# Substitutions in a minibinder against a hemoglobin linker chain

The target was the giant extracellular hemoglobin linker 2 chain of Tylorrhynchus heterochetus.

Target sequence: DDCVCPGGREWASVASKADSQEARVNRLAGRVEALAENLRAGGDRLSHYKSEFRELEFRVDELEGNGCEPRHFQCGGSAMECISDLLTCDGSPDCANGADEDSDVCHIPPIAGTLLVGHLNTDHDFCTKRKPNEFDLFISSVQRSSYFQSRLKVKGNLQIKYTAEGRDQEDVLQVKGYYNFGTHQLVILPPEDDRLGIVCNFRAGNDDRCRAHIVHEASLEHCGDDFVFVKEDDHH

Starting binder sequence: GIDLSDLSNEEFKELMIIFAKQFFGIDADSLSAEQMFLIIFELEDYVEEYGPEGEYGPIITEEVVKQLYPLLRRYLRSQ

Structure prediction before any mutation:
């Protein structure tokens, strides 16, 4: 509102400064619209991504409750503070008590070069086409970006073994995902248009296995029974 | 290059909604923080795949992606 302070023109210029900030916001809005127009112009080049990411509904909290809203890290202590898990292990203490930067919380279970093998029970699988009996997840890279340290970028290959028409079959898919420090979850994003991903929950002190399930990205409904990914190293 | 670092949190949210519509066909009035993360994560993958040499659409550049993550972090801290 128009605030005029005693003594004159500097406070009349507050309205002028507010107008200047409004003009700057309008120029920024124009930049956003220009980006949108450029995106529309590039539409055919980007249509591949549209079909693969049609439903960007994030998986809601797969862990037993921790006293926080979904996708939040429990700082603990007497205050029981909650912060977004996207801020956990980001190099700055966001919890007042610093728990989000504790070495135990920021421990990294997934290691590049690791093969994780999971055996699945197909009897309760009502949502996959393949009805896989085994997943072999090879982790090819684990990267931590300097400009976003709170999620580790994970890439790899998922070998899917199943039986079709009485014969053993397998497909290999390139996959990507991330490790969430706040929830101790390795998340493999859906590689196919059925939007089925995999979430694997690690527990403190055990990097060699994680409890996993197939989840539909949009509904968060679990497909079939939980299974366990176990780190394999046959040449030890 | 484009400088996005002075976007307000509201302008950042508007940009994410535009990206959701243009890249993912999602016509939404709002996005969750995790959806915003996933949009940026996928845009980063796009840049890695097509790079400066294969720049398809001059809009999604490494410079743009590098600025989006800090904006998300600033937004989260304001909540």
């Amino acid at each position: 509102d128009d605030c005029v302070c005693p003594g004159g023109r500097e406070w009349a210029s507050v309205a002028s400064k507010a107008d200047s900030q409004e003009a700057r916001v309008n120029r920024l809005a124009g930049r956003v619209e220009a980006l949108a127009e450029n995106l529309r112009a590039g539409g055919d080049r980007l249509s591949h991504y549209k079909s693969e990411f049609r439903e960007l509904e994030f998986r809601v909290d797969e862990l037993e409750g921790n006293g926080c809203e979904p996708r939040h890290f429990q700082c603990g202590g007497s205050a029981m503070e909650c912060i977004s898990d996207l801020l956990t292990c980001d190099g700055s203490p966001d919890c007042a008590n610093g728990a989000d930067e504790d070495s135990d919380v920021c421990h990294i279970p997934p290691i590049a070069g690791t093969l994780l093998v999971g055996h699945l029970n197909t009897d309760h699988d009502f949502c996959t086409k393949r009805k896989p009996n085994e997943f072999d997840l090879f982790i090819s890279s684990v990267q931590r970006s300097s400009y976003f340290q709170s999620r580790l970028k994970v890439k790899g290959n998922l070998q899917i073994k199943y039986t079709a028409e009485g014969r053993d079959q397998e497909d290999v898919l390139q996959v990507k995902g991330y490790y969430n420090f706040g929830t101790h979850q390795l998340v493999i994003l859906p590689p196919e248009d059925d939007r089925l991903g995999i979430v694997c929950n690690f527990r403190a002190g055990n990097d060699d296995r994680c409890r996993a399930h197939i989840v539909h990205e949009a509904s968060l409904e679990h497909c079939g029974d939980d299974f366990v990914f176990v780190k394999e190293d046959d040449h030890h | 290059g484009i400088d996005l670092s002075d976007l307000s949190n509201e302008e950042f949210k508007e940009l994410m909604i535009i990206f959701a519509k243009q890249f993912f066909g999602i016509d939404a009035d709002s996005l969750s923080a995790e959806q915003m993360f996933l949009i940026i994560f996928e845009l980063e993958d796009y840049v890695e795949e097509y790079g400066p040499e294969g720049e398809y659409g001059p809009i999604i550049t490494e410079e743009v992606v590098k600025q989006l993550y800090p904006l998300l972090r600033r937004y989260l801290r304001s909540q």

All structures and binding effects here are model predictions, and experiments might show otherwise.

(1) The first mutant had tryptophan in place of Phe37 and methionine in place of Phe41, both in the binder's second helix. Phe37 had touched target Leu86, Phe148, Arg151 and Tyr178, and Phe41 target Lys153, Lys176, Gly177 and Leu189. Predicted affinity held about level, so the starting design remained the parent. Tryptophan kept the same partners, suggesting room for a larger ring, while methionine retained only Lys153.

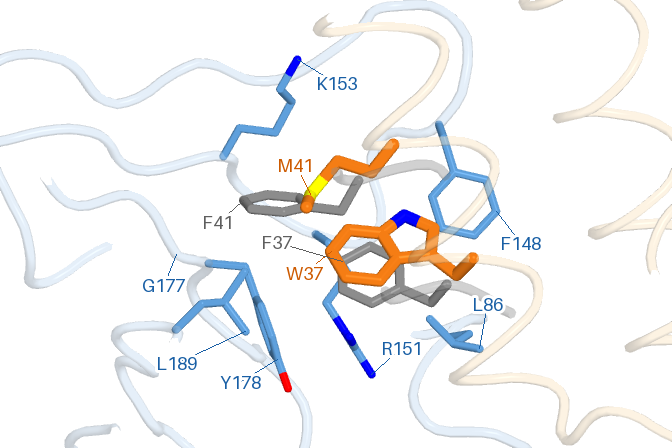
Tryptophan in place of Phe37 and methionine in place of Phe41 (old side chains gray, new orange), with target residues including Phe148 and Lys153 in blue. These views use one predicted model apiece and draw its polar contacts as dashes; some don't hold up in repeat predictions, and the text doesn't count them.

(2) Next came aspartate in place of Phe24, a first-helix residue against target Phe53, and histidine in place of Ile59, a loop residue against target Leu35, Asn38 and Leu39. Predicted affinity was essentially unchanged, and the parent stayed. Aspartate formed a salt bridge with target Arg54 and histidine a hydrogen bond with Asn38, perhaps offsetting the lost hydrophobic packing.

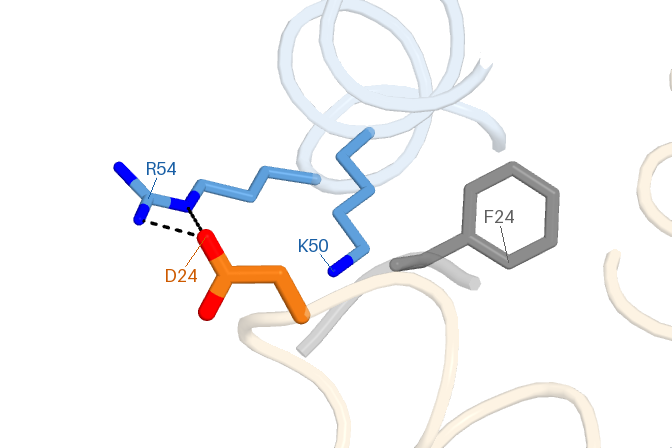
Aspartate in place of Phe24 near target Lys50 and Arg54, with the old binder overlaid on the new pose.

(3) This mutant carried tryptophan in place of both Phe23 and Glu34, and tyrosine in place of Asp45. Phe23 had contacted target Leu39, Leu46 and Lys50; Glu34 had paired with target Arg71 and Arg151, and Asp45 with target Lys155 and Lys176. Predicted affinity fell. All three rings found packing partners, but neutral rings cannot form salt bridges, and this basic surface probably preferred the acids.

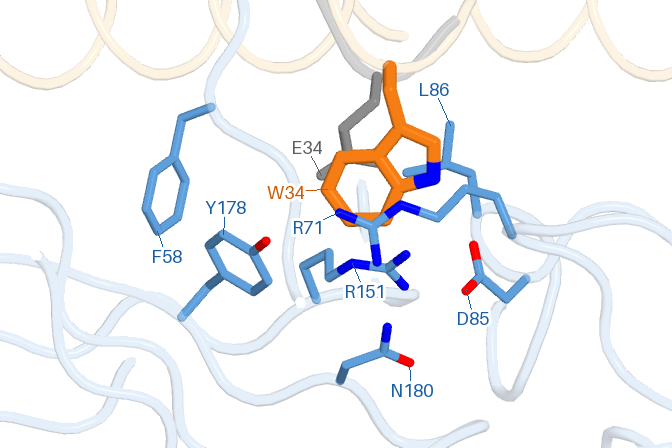
Tryptophan in place of Glu34, near target Arg71, Arg151 and Tyr178.

(4) Aspartate went in place of Tyr46, which had rested on target Leu46 and Tyr49, and isoleucine in place of Leu72, a third-helix residue against target Phe148. The pair lowered predicted affinity. Aspartate found no lasting partner, isoleucine only grazed Phe148, and the binder shifted, plausibly because both hydrophobic contacts had loosened.

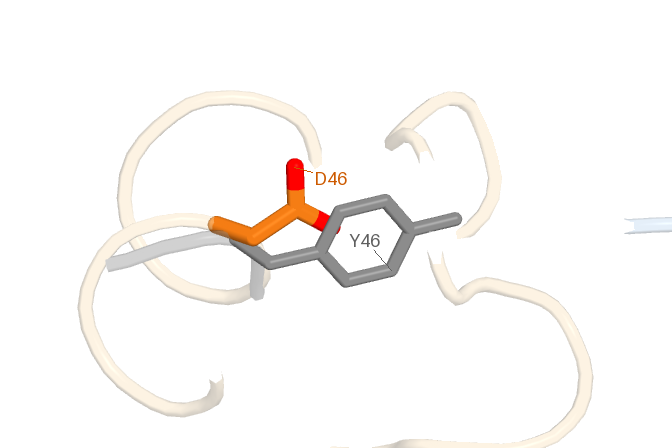
Aspartate in place of Tyr46, with the old binder overlaid on the new pose.

(5) The substitutions were leucine in place of Gln22, isoleucine in place of Gln35 and aspartate in place of Tyr56. The originals had touched target Arg40, Leu56 and Arg45, respectively. Predicted affinity probably fell. Leucine moved to target Ala36 and isoleucine to target Glu57, while aspartate made no stable contact. Losing the loop tyrosine's packing may have contributed.

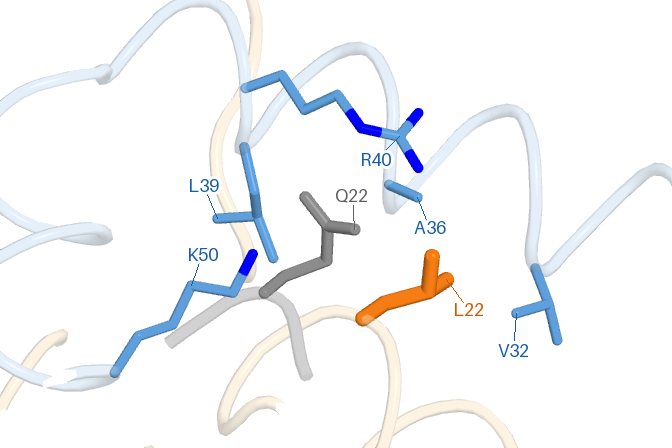
Leucine in place of Gln22, near target Ala36 and Arg40.

(6) Tryptophan in place of Phe37 and methionine in place of Phe41 returned, now with tryptophan in place of Arg73. That third-helix arginine had touched target Leu87 and hydrogen-bonded to the backbone of target Tyr147. Predicted affinity fell sharply. The binder's Trp73 lay against target Asp90, Tyr147 and Phe148 without that bond. Because the other two substitutions had been neutral together, Trp73 was the likely cause, perhaps too bulky for a site suited to a flexible hydrogen-bond donor.

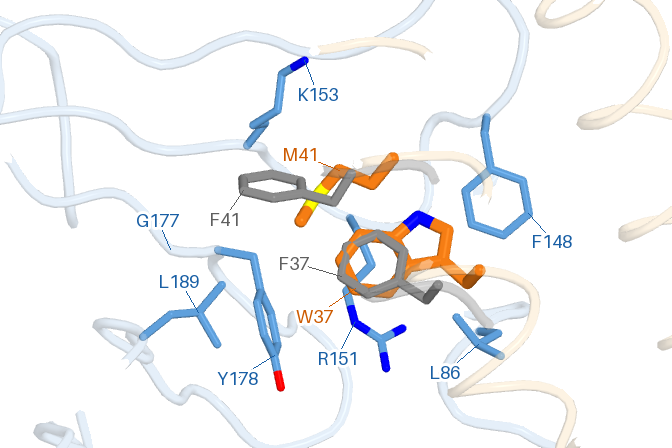
Tryptophan in place of Phe37 and methionine in place of Phe41, near target Phe148, Lys153 and Tyr178.

(7) This mutant had asparagine in place of Gln22, which had touched target Arg40 from the first helix, and leucine in place of Ile26, a loop residue on target Leu56. Predicted affinity rose, and the mutant became the parent. Asparagine kept Arg40 and added target Leu39, while leucine stayed on Leu56. Both substitutions preserved chemistry while changing shape, so either may have improved the fit.

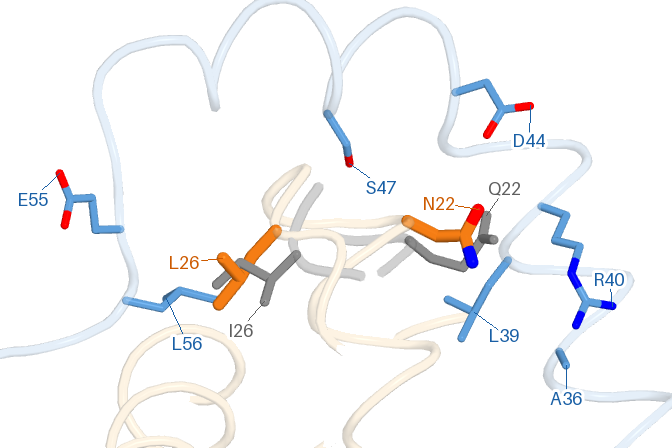
Asparagine in place of Gln22 and leucine in place of Ile26, near target Leu39, Arg40 and Leu56.

(8) Lysine went in place of Asp27, a loop residue with no regular partner; phenylalanine in place of Tyr69, which lay on target Tyr147 and Phe148; and glutamine in place of Arg73, which bonded to the Tyr147 backbone. Predicted affinity rose, and all three were carried forward. Glutamine hydrogen-bonded to target Ser150 and the backbone of target Leu86, and packed against target Leu87 and Phe148. Phenylalanine kept the same partners and lysine gained none, making glutamine the likeliest contributor, though it was never tested alone.

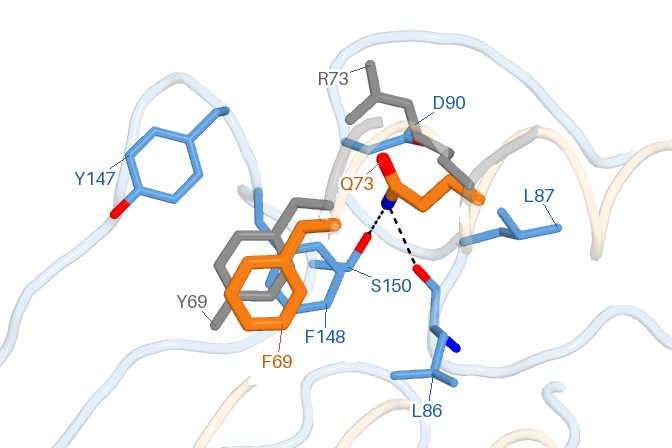
Glutamine in place of Arg73 and phenylalanine in place of Tyr69, near target Leu86, Tyr147, Phe148 and Ser150.

(9) Next were tryptophan in place of Asp3, isoleucine in place of Glu11 and phenylalanine in place of Gln35. Asp3 had brushed target Arg31, while the others had touched target Leu28 and Leu56, respectively. A fall in predicted affinity followed. Tryptophan engaged Arg31, isoleucine target Val25, and phenylalanine target Phe53 and Leu56. However, binder Leu26 and Ile39 lost Leu56, so the new phenylalanine may have displaced useful packing.

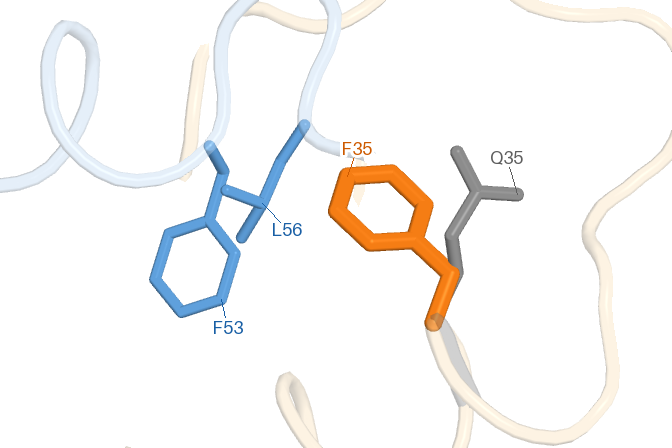
Phenylalanine in place of Gln35, beside target Phe53 and Leu56.

(10) This mutant combined glutamine in place of Glu11, lysine in place of Gln73 and glutamate in place of Arg74. Glu11 had touched target Leu28, Gln73 had bonded to target Leu86 and Ser150, and Arg74 had no consistent contact. Predicted affinity fell. The binder shifted, glutamine met target Val25, and glutamate found no partner. Lysine kept the packing at position 73 but lost the hydrogen bonds, a possible reason for the decline.

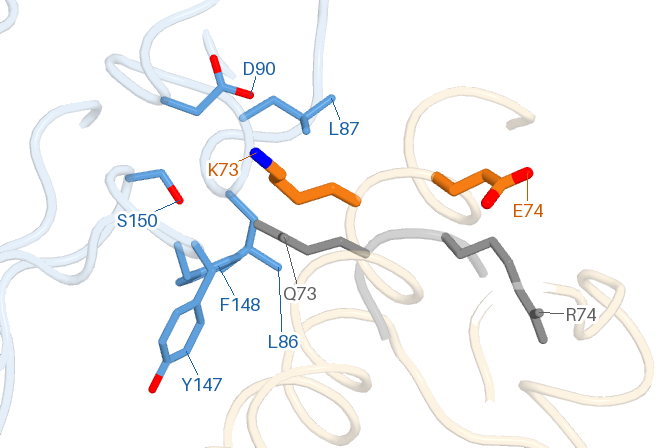
Lysine in place of Gln73 and glutamate in place of Arg74, with target Leu86, Leu87 and Ser150.

(11) Lysine in place of Gln73 was then paired with glutamate in place of Asn22, which had touched target Leu39 and Arg40. Predicted affinity probably fell. Glutamate gained a salt bridge to Arg40 and lysine one to target Asp90. Charge pairs must repay the cost of shedding water, and these may not have compensated for glutamine's hydrogen bonds.

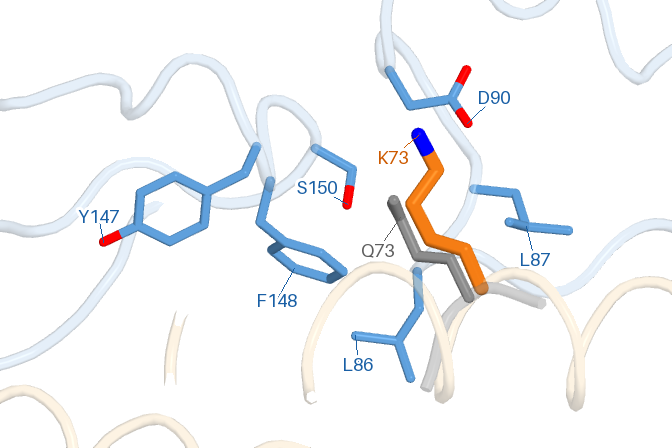
Lysine in place of Gln73, near target Leu87, Asp90 and Phe148.

(12) Tyrosine went in place of both Leu7 and Leu76, and methionine in place of Phe69. Leu7 had touched target Val32, Leu76 target Leu86 and Leu87, and Phe69 target Tyr147 and Phe148. The fall in predicted affinity was large. The binder repositioned, with its Tyr7 reaching target Arg24 and Val25, its Tyr76 keeping only Leu86, and its Met69 only Phe148. Poorer third-helix packing may have been partly responsible.

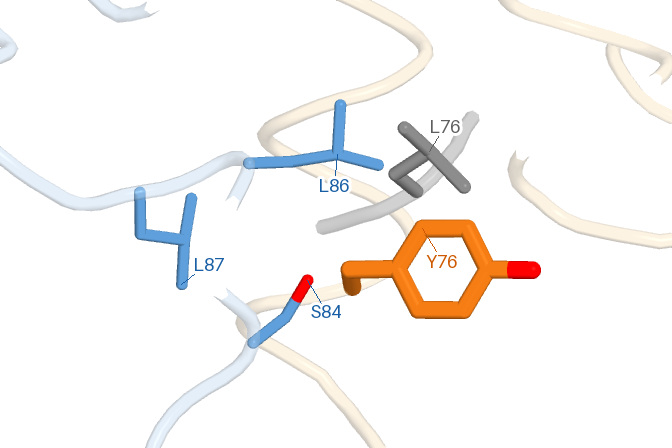
Tyrosine in place of Leu76, near target Ser84, Leu86 and Leu87.

(13) This mutant had arginine in place of Asn22, which had touched target Leu39 and Arg40, with tryptophan in place of Phe37 and tyrosine in place of Phe69, both neighbors of target Phe148. Predicted affinity probably fell. The rings kept their partners, but arginine paired with target Glu33 and the binder moved. Since both rings had been accommodated before, arginine was the more plausible cause.

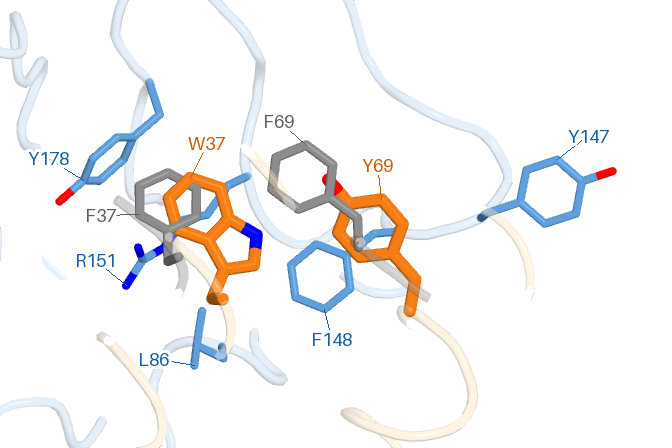
Tryptophan in place of Phe37 and tyrosine in place of Phe69, near target Tyr147, Phe148 and Tyr178.

(14) Asparagine went in place of Ile17, lysine in place of Glu49 and tryptophan in place of Tyr75, one in each helix. Glu49 had lightly touched target Tyr49, and the others had no persistent contact. Predicted affinity rose, and all three were kept. Asparagine and tryptophan gained no partners, and lysine sat near the like-charged target Lys176, so the contacts did not explain the gain.

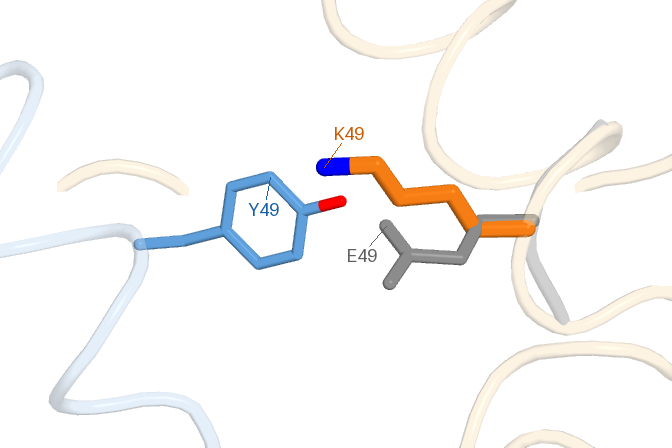
Lysine in place of Glu49, near target Tyr49.

Mutant 14 was the best design, with predicted affinity far above the start. It carried the substituted residues Asn17, Asn22, Leu26, Lys27, Lys49, Phe69, Gln73 and Trp75.

Final binder sequence: GIDLSDLSNEEFKELMNIFAKNFFGLKADSLSAEQMFLIIFELEDYVEKYGPEGEYGPIITEEVVKQLFPLLQRWLRSQ

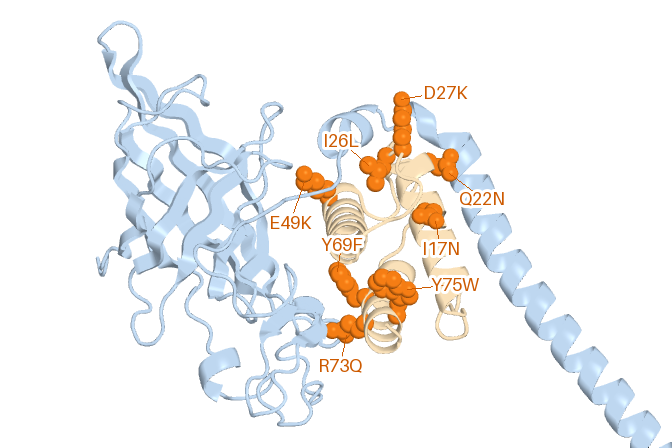
The final complex, with the target pale blue, the binder pale orange and the changed side chains as orange spheres.

Against this target, the predictions favored a second helix mixing acids with rings. Binder Glu34, Glu42, Glu44, Asp45 and Glu48 faced target Arg71, Arg151, Lys153, Lys155 and Lys176, while binder Phe37, Phe41 and Tyr46 supplied packing. In the third helix, they favored an aromatic ring at position 69 against target Tyr147 and Phe148, a hydrogen-bonding glutamine at 73, and leucine at 76 against target Leu86 and Leu87. Elsewhere, the preferred designs had a small amide at binder position 22 and leucine at 26.

The predictions disfavored mutants with rings replacing the acids at binder positions 34 and 45, aspartate replacing the tyrosine at 46 or 56, tryptophan or lysine at 73, and probably a charge at 22. These substitutions all came in combinations, so each individual lesson remained an inference.